The binder covered a patch of helix and loop that was mostly acidic, with a few greasy side chains and one arginine set among the acids. The target was methylmalonyl-CoA mutase, the B12-dependent enzyme that converts methylmalonyl-CoA to succinyl-CoA; the chain shown may be only one domain of it. The binder was an antibody Fv, a heavy chain (H:) paired with a light chain (L:). Every structure and every binding outcome described here was computed, not measured.

Target sequence: MNAAVKPRILIGKPGLDGHDRGAKYVAQILRDAGFEVIYTGIRRSPEQIVDTAVQEDVAAIGLSLLSGAHLALFTRVLELLHDRGADDIVVFGGGTIPPKDIPRLKEMGVAEVFTPGTPARQIVAAIDDCLLHHSVM
Starting binder: VH: EVQLLESGGDLIQPGGSLRLSCAASGVTIRRSKMSWVRQAPGKGLEWVSIIYTNGNTYYADSVKGRFTISRDNSKNTLYLQMHSLRAEDTAVYYCARNGPAFANKVWGKGTTVTVSS VL: DIVMTQSPSFLSASVGDRVTITCRASQGIDFWFAWYQQKPGKAPKLLIQAFNERYSGVPSRFSGSGSGTEFTLTISSLQPEDFATYYCQQYESKPWTFGQGTKVEIK

Computed backbone of the complex, before any changes:
């Protein structure tokens, strides 16, 4: 494992949510930590997000979601990756996701879910860890 | 085309052991959740077991301690090791590939286990 | 265990009929619910996942709806190939239980 070079991460904000402040913040945290970050913008479909992730050969997709549509949107992204044989791409999430749903999202295959209060250093460390374990597999 | 093919079903006496196999093609099972579901003759479907991509396993109470789900990624094959078999274990056993949201998306053809004196 | 009870257990219908099958859960369920079709001598096939999401290749005449303790599979215009047994399944809480089945027969 070559830990000196950090991989490319895609950050997306799918669905009808027009608020991207949290997604931009996470993108900047990851850039500051040395990741190459692609931010797709707001209101991208799960299909567009997965297409970009595969085309750009990213190691991970981060989804910034609001409560209400999160289960359906995570499901759709994970299903698309699974169907394309690209499920080696790590998926993580953040936003206003109900805490009761976090364990189930992890069972679905979401590697990590960050709350608004999660410190930047903890986000970076968790993502580094997920990518290390995934690449060994 | 994803295909699942079960084998190893047999006629066996109570207390016996069997290992069922499920050979997968068209997909690598390493990154899939995989399940066993059974159906007793003339009866409905019963969830038996699931193995997650991280290796965690879960079982129905009726088989816990007697059945072990496992997989061999190098052979792309799912297994169900069954011990201490009982008459109520008589069923067609299906393997299934689960989607990320857990539904059984692809099913094998089934293999028949008959437990009889 | 969450008990899933389907109604009716048997349904006799003609080609072209609108068919509704109900599945009731002993506890509330959100999202984590599926419908399967099984023809005699065949493995089940997934119809609906995530309570209302039609699986790839499933004809649009099949739809799922519901929330809480009541879920419904609707076949808007029954076709000859739809005569089968239908099962619901919850995967909210392990063990992931199925309903007892609804056999749809030709009238």
């Amino acid at each position: 494992m070559n830990a000196a070079v950090k991989p490319r991460i895609l950050i997306g904000k799918p669905g009808l949510d027009g608020h991207d402040r949290g997604a931009k913040y996470v993108a900047q945290i990851l850039r500051d930590a040395g990741f190459e970050v692609i931010y797709t913008g707001i209101r991208r479909s799960p299909e567009q997000i997965v297409d970009t992730a595969v085309q750009e050969d990213v190691a991970a997709i981060g989804l910034s979601l609001l409560s209400g549509a999160h289960l359906a949107l995570f499901t759709r992204v994970l299903e698309l990756l699974h169907d394309r044989g690209a499920d080696d791409i790590v998926v993580f999430g953040g936003g206003t996701i109900p805490p009761k749903d976090i364990p189930r999202l992890k069972e679905m295959g979401v590697a990590e879910v960050f709350t608004p209060g999660t410190p930047a250093r903890q986000i970076v460390a968790a993502i580094d860890d997920c990518l290390l374990h995934h690449s060994v597999m | 085309e994803v295909q699942l093919l079960e084998s190893g079903g047999d006629l066996i006496q109570p207390g016996g052991s069997l290992r069922l196999s499920c050979a997968a093609s068209g997909v690598t099972i390493r990154r899939s959740k995989m399940s066993w579901v059974r159906q007793a003759p003339g009866k409905g479907l019963e969830w038996v077991s699931i193995i997650y991509t991280n290796g965690n396993t879960y079982y129905a109470d009726s088989v816990k301690g007697r059945f072990t789900i496992s997989r061999d990624n190098s052979k792309n094959t799912l297994y169900l090791q069954m011990h201490s078999l009982r008459a109520e274990d008589t069923a067609v056993y299906y393997c299934a590939r689960n989607g990320p949201a857990f539904a059984n998306k692809v099913w094998g053809k089934g293999t028949t286990v008959t437990v009889s004196s | 265990d969450i008990v899933m009870t389907q109604s009716p257990s048997f349904l006799s219908a003609s080609v072209g009929d609108r068919v509704t099958i109900t599945c009731r859960a002993s506890q509330g369920i959100d999202f984590w619910f599926a419908w399967y079709q099984q023809k005699p001598g065949k493995a089940p096939k997934l119809l609906i996942q995530a309570f209302n999401e039609r699986y790839s290749g499933v004809p649009s005449r099949f739809s799922g709806s519901g929330s809480g303790t009541e879920f419904t599979l609707t076949i808007s215009s029954l076709q000859p190939e739809d005569f089968a047994t239908y099962y619901c399944q919850q995967y909210e809480s392990k063990p992931w239980t199925f309903g007892q089945g609804t056999k749809v027969e030709i009238k």

Residues are numbered sequentially along each chain shown. In the starting model, H:K105 formed salt bridges with target E79 and D83, H:R31 lay against D87 and D88, and H:Y52 hydrogen-bonded to E107. H:F102 and L:W32 covered R104 and M108, while L:F31 sat on L71 and A72. Each candidate was built on the incumbent, the best design so far, and its replacements were kept only if it was predicted to bind better.

The first candidate was H:N98R+L:Y91V. The H:N98R+L:Y91V form of the binder was predicted to grip the target less tightly than the incumbent. In CDR-H3, H:N98 had only grazed target H82, and R98 did no more. In CDR-L3, residue 91 held R104 through its own backbone, and V91 kept that bond. H:S32 lost its hydrogen bond to H82, but the contacts do not show which replacement was responsible.

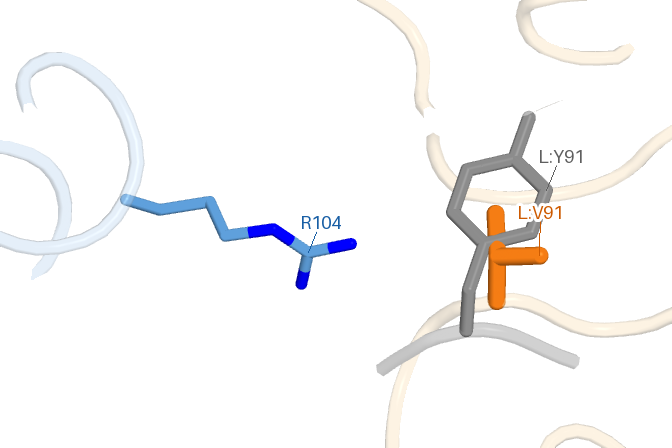
Close-up of L:Y91V near target R104, with the old side chain in gray, the new one in orange and the target in blue. Here and below, any dashes link polar atoms that lie close in one sampled model; the text counts only contacts that most of the models share.

Next came H:K105E, a charge reversal in CDR-H3. As for H:K105E, the binder was predicted to end up binding worse. K105 had bridged E79 and D83; E105 instead faced E79 with the same negative charge. Repulsion between the two acids probably explains the loss. Hydrogen bonds from H:S32 to H82 and from H:Y52 to E107 also disappeared.

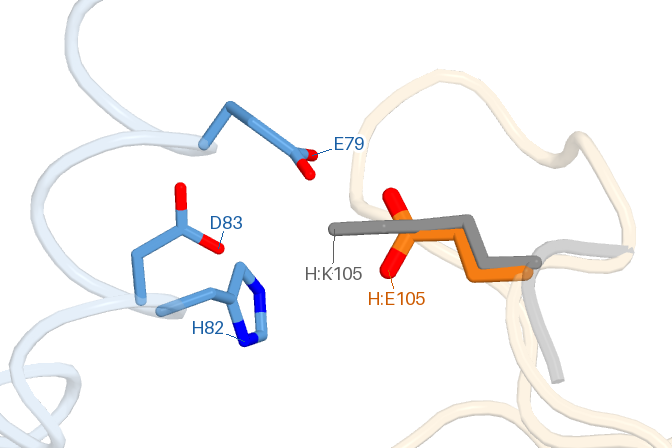
Close-up of H:K105E beside target residues E79, H82 and D83.

The third candidate, H:R31K+H:K105D, changed two basic positions. With H:R31K+H:K105D in place, the target was predicted to be engaged worse than by the incumbent. R31, in CDR-H1, had rested on D87 and D88, whereas K31 made no lasting contact. D105 lost both salt bridges, as expected once the positive charge was gone. The pair cannot say how much K31 alone cost.

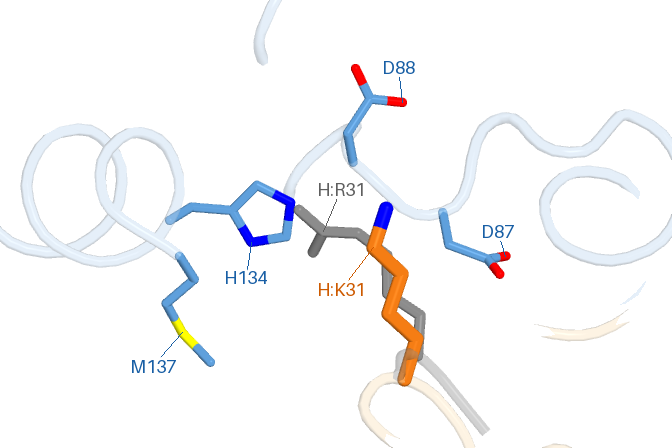
Close-up of H:R31K, showing target residues D87, D88, H134 and M137.

H:G99H then put a ring where CDR-H3 had no side chain. It seemed, from the prediction, that the H:G99H variant bound the target about as strongly as the incumbent. G99 had just brushed E79; H99 lay against both T75 and E79. Meanwhile H:K33 lost its hydrogen bond to the backbone of M108, so gains and losses may have roughly cancelled. The incumbent kept its glycine.

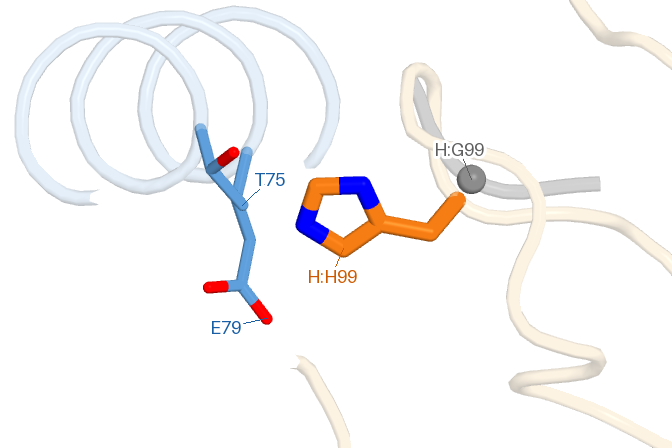
Close-up of H:G99H against target residues T75 and E79.

The next candidate was H:A101S+L:Y91N. Flag on H:A101S+L:Y91N: possible affinity loss, by prediction. A101, in CDR-H3, had sat against T75, and S101 hardly met it, perhaps because a polar hydroxyl suited that spot less well than a methyl. N91 kept the backbone hydrogen bond to R104, just as V91 had. The two effects could not be separated.

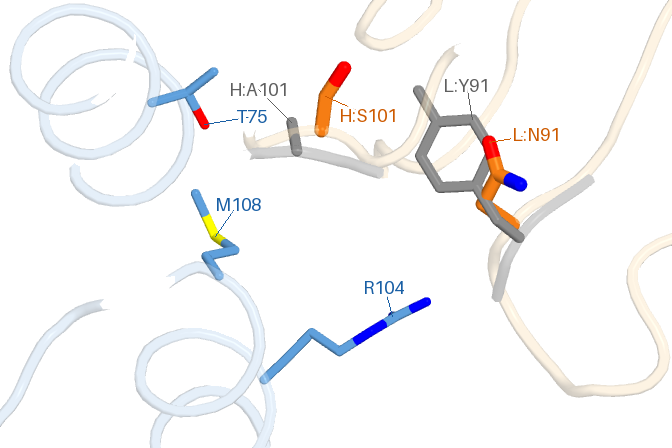
Close-up of H:A101S and L:Y91N with target residues T75, R104 and M108.

L:E53N replaced an acid in CDR-L2. The L:E53N form of the binder was predicted to grip the target more tightly, and it became the incumbent. The local contacts do not explain this: E53 had only skimmed T75, and N53 touched nothing consistently. Having one negative charge fewer near an acidic surface may have helped. The visible gains lay far off in CDR-H2, where H:Y52, H:T53 and H:N54 all reached M137. H:S32 lost its bond to H82, and H:F102 its contact with R104.

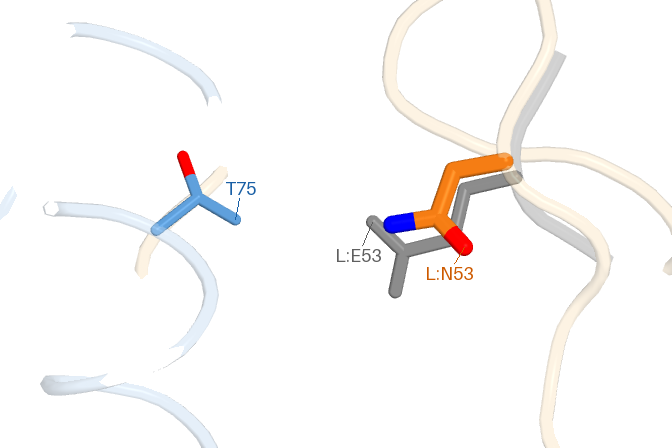
Close-up of L:E53N near target T75.

On this new incumbent came H:R31N+H:F102Y. As for H:R31N+H:F102Y, the binder was predicted to end up binding worse. N31 still met D87 but no longer D88, and it had no positive charge to offer either acid. Y102 kept F102's contacts with E107 and M108, added R104, and gained a hydrogen bond to E107. Even so, all the CDR-H2 contacts with M137 vanished, which may have outweighed those additions.

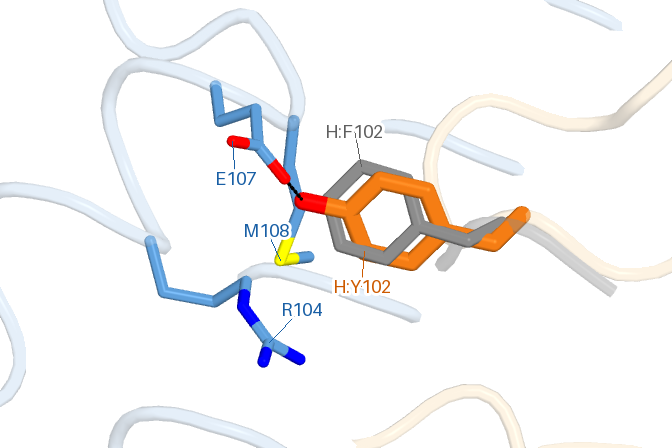
Close-up of H:F102Y with target residues R104, E107 and M108.

H:F102L+L:W96D followed. With H:F102L+L:W96D in place, the target was predicted to be engaged far worse than by the incumbent. L102 stayed against E107 and M108, though without an aromatic ring. In CDR-L3, W96 had only grazed E107, and D96 lost even that. An added acid near E107 was probably unwelcome, but the pair leaves the blame unassigned. The contacts with M137 were lost again.

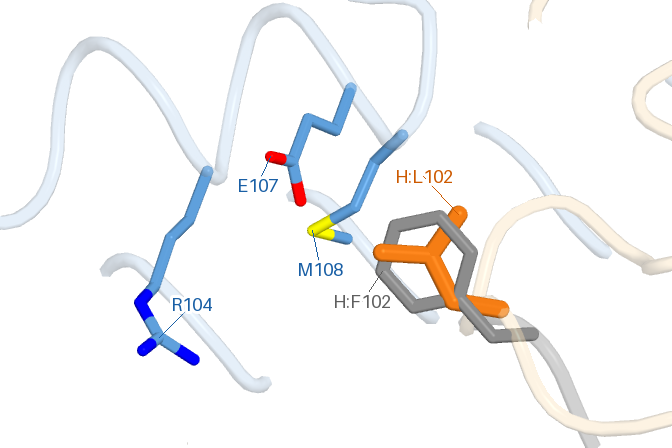
Close-up of H:F102L with target residues R104, E107 and M108.

H:K105E was then tried again, this time on the improved incumbent. It seemed, from the prediction, that the H:K105E variant bound the target far less strongly than the incumbent. K105 had both covered E79 and bridged E79 and D83; E105 again set acid against acid. H:Y52 lost its contacts with E107 and M137 as well. As the only replacement, it made charge the likeliest cause.

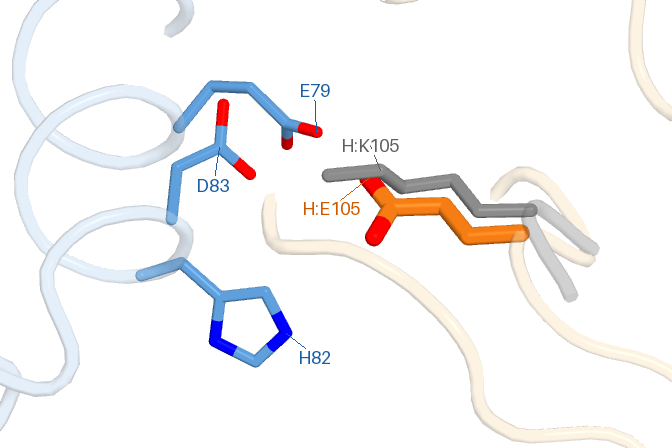
Close-up of H:K105E on the later design, beside target residues E79, H82 and D83.

The tenth candidate was H:R31K+H:P100M. Flag on H:R31K+H:P100M: possible affinity loss, and a large one by prediction. M100 covered the same three residues as P100 had: L78, E79 and H82. K31, although still positive, merely skimmed H82 and D87, and H:K105 lost its bridge to D83. Methionine's greater flexibility may have mattered, but the contacts do not settle it.

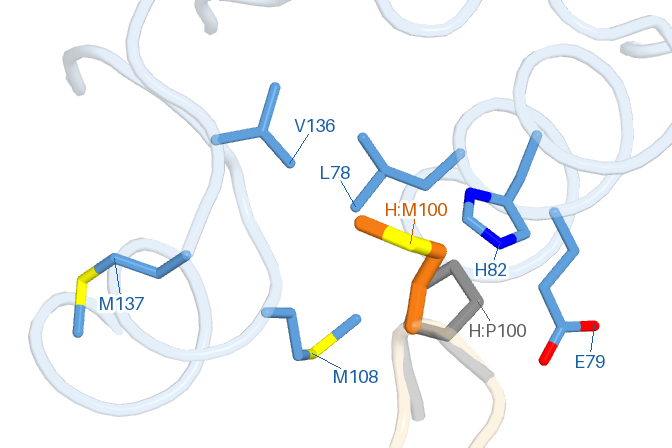
Close-up of H:P100M with target residues L78, E79, H82, M108, V136 and M137.

Then came H:Y52Q+H:K105S. The H:Y52Q+H:K105S form of the binder was predicted to grip the target far less tightly. In CDR-H2, Y52 had hydrogen-bonded to E107 and lain against M137; Q52 scarcely met E107. S105, small and uncharged, reached none of the acids K105 had held. Losing an aromatic ring and a positive charge together plausibly explains the drop, though not each one's share.

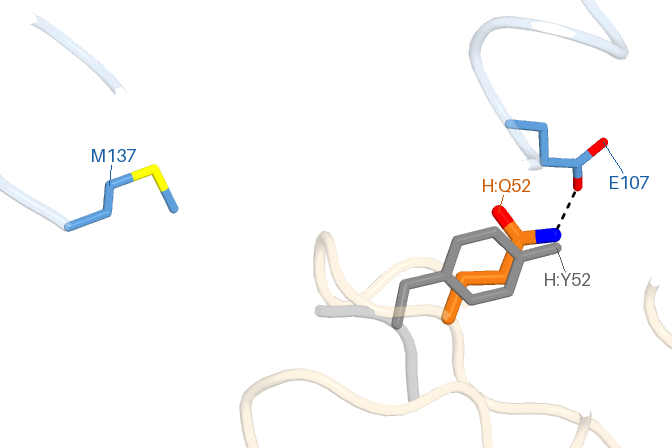
Close-up of H:Y52Q with target residues E107 and M137.

H:G99P returned to the glycine in CDR-H3. As for H:G99P, the binder was predicted to end up binding far worse. G99 had only touched E79 lightly, so little direct contact was at stake. The model could not place P99 reliably, which leaves no trustworthy contacts to read. Proline's rigidity may have disturbed the loop.

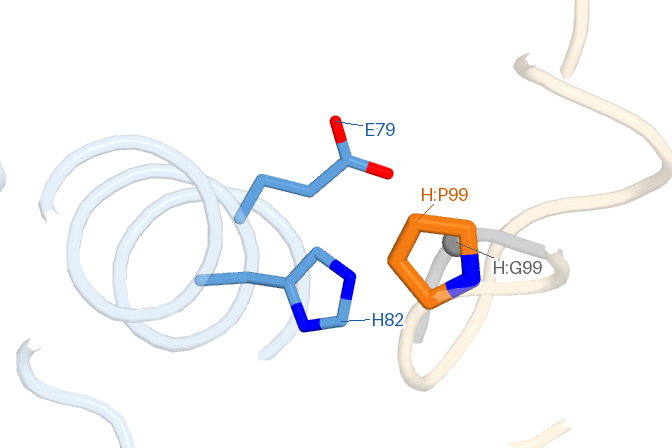
Close-up of H:G99P near target residues E79 and H82, with the variant laid onto the earlier design's pose.

The next candidate, L:F31Y+L:Y91H, altered two light-chain loops. With L:F31Y+L:Y91H in place, the target was predicted to be engaged better than by the incumbent, and both replacements were carried forward. In CDR-L1, Y31 kept F31's hold on L71 and A72 and added hydrogen bonds to the backbone of L71 and to T75. The new hydroxyl offers a natural explanation. H91 kept the backbone bond to R104, so its own contribution stayed unclear.

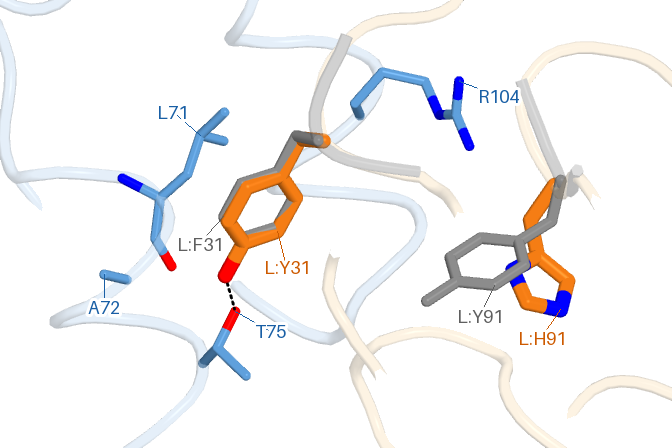
Close-up of L:F31Y and L:Y91H with target residues L71, A72, T75 and R104.

H:R31M tested position 31 alone. It seemed, from the prediction, that the H:R31M variant bound the target less strongly than the incumbent. By now R31 covered D87 and D88 and formed a salt bridge with D88. M31 kept only D87, since an uncharged side chain cannot pair with an acid. H:R97 picked up a salt bridge with D87, but H:Y52 and H:T53 let go of M137.

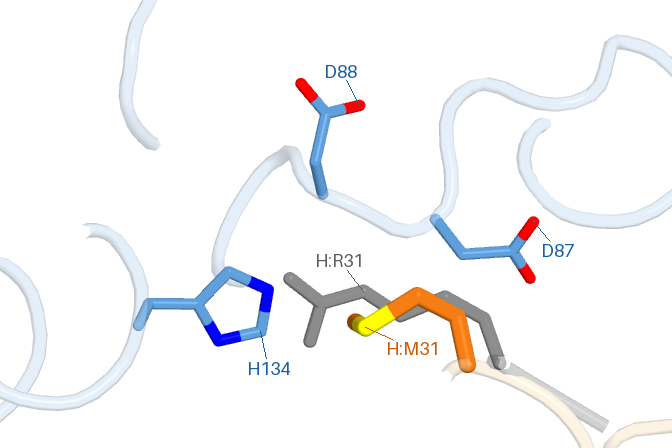
Close-up of H:R31M with target residues D87, D88 and H134.

The last candidate was H:T53Y+H:N98Y. Flag on H:T53Y+H:N98Y: possible affinity loss, again a large one by prediction. T53 had joined M137 backbone to backbone, and N98 had lightly touched H82. Neither new tyrosine could be placed with confidence. Two bulky rings in place of smaller side chains may have crowded the interface, but the model cannot show how.

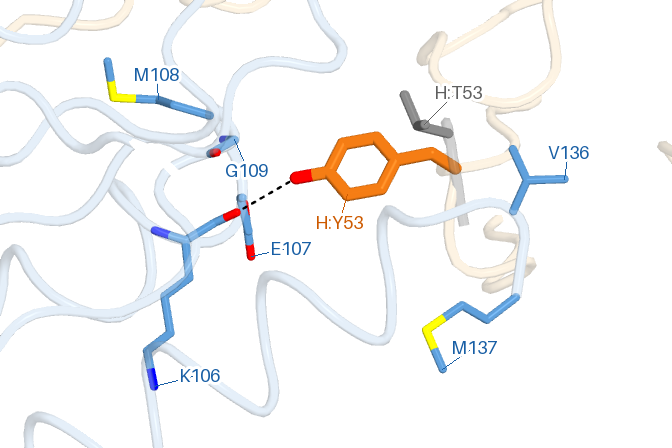
Close-up of H:T53Y with target residues K106, E107, M108, G109, V136 and M137.

The best design overall was therefore the start plus L:E53N, L:F31Y and L:Y91H, predicted to bind far better than the starting binder.

Final binder: VH: EVQLLESGGDLIQPGGSLRLSCAASGVTIRRSKMSWVRQAPGKGLEWVSIIYTNGNTYYADSVKGRFTISRDNSKNTLYLQMHSLRAEDTAVYYCARNGPAFANKVWGKGTTVTVSS VL: DIVMTQSPSFLSASVGDRVTITCRASQGIDYWFAWYQQKPGKAPKLLIQAFNNRYSGVPSRFSGSGSGTEFTLTISSLQPEDFATYYCQQHESKPWTFGQGTKVEIK

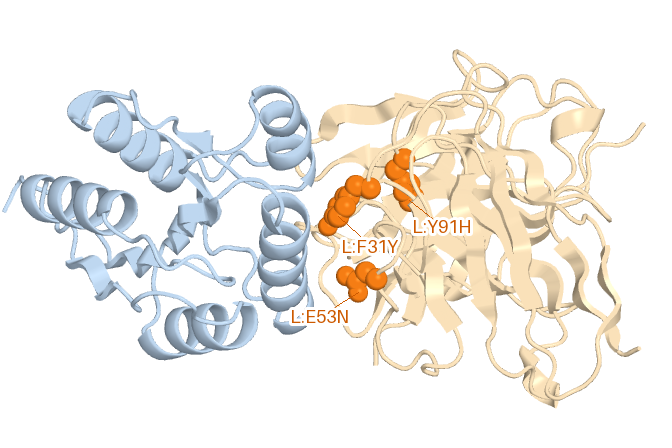
The whole final complex, with the target in pale blue, the binder in pale orange and the side chains that differ from the start (L:N53, L:Y31 and L:H91) as orange spheres.

The predictions favor a binder that answers this target's acids with positive charge. H:K105, set against E79 and D83, was the clearest case: glutamate lost there twice on its own, and aspartate and serine lost in company. H:R31 served D87 and D88; methionine alone was worse there, and lysine and asparagine fared poorly alongside other changes, so arginine looks preferable to a merely positive side chain.

Around E107, M108 and M137, the predictions favor keeping aromatic Y52 and F102 in the heavy chain, although their replacements were never tested alone. H:T53 is best left small, with the same doubt. At H:G99, histidine was tolerated and proline was not. H:P100 and H:A101 are safest unchanged, on thinner evidence.

On the light chain, a tyrosine at 31 suits L71, A72 and T75, pairing a ring with a polar group, while asparagine is favored over glutamate at 53 for reasons the contacts leave open. Position 91 held R104 through its backbone whatever its side chain, so histidine there is a reasonable choice but an unproven one. Above all, avoid placing new acids against this surface, and avoid bulk or rigidity where the heavy-chain loops fit closely.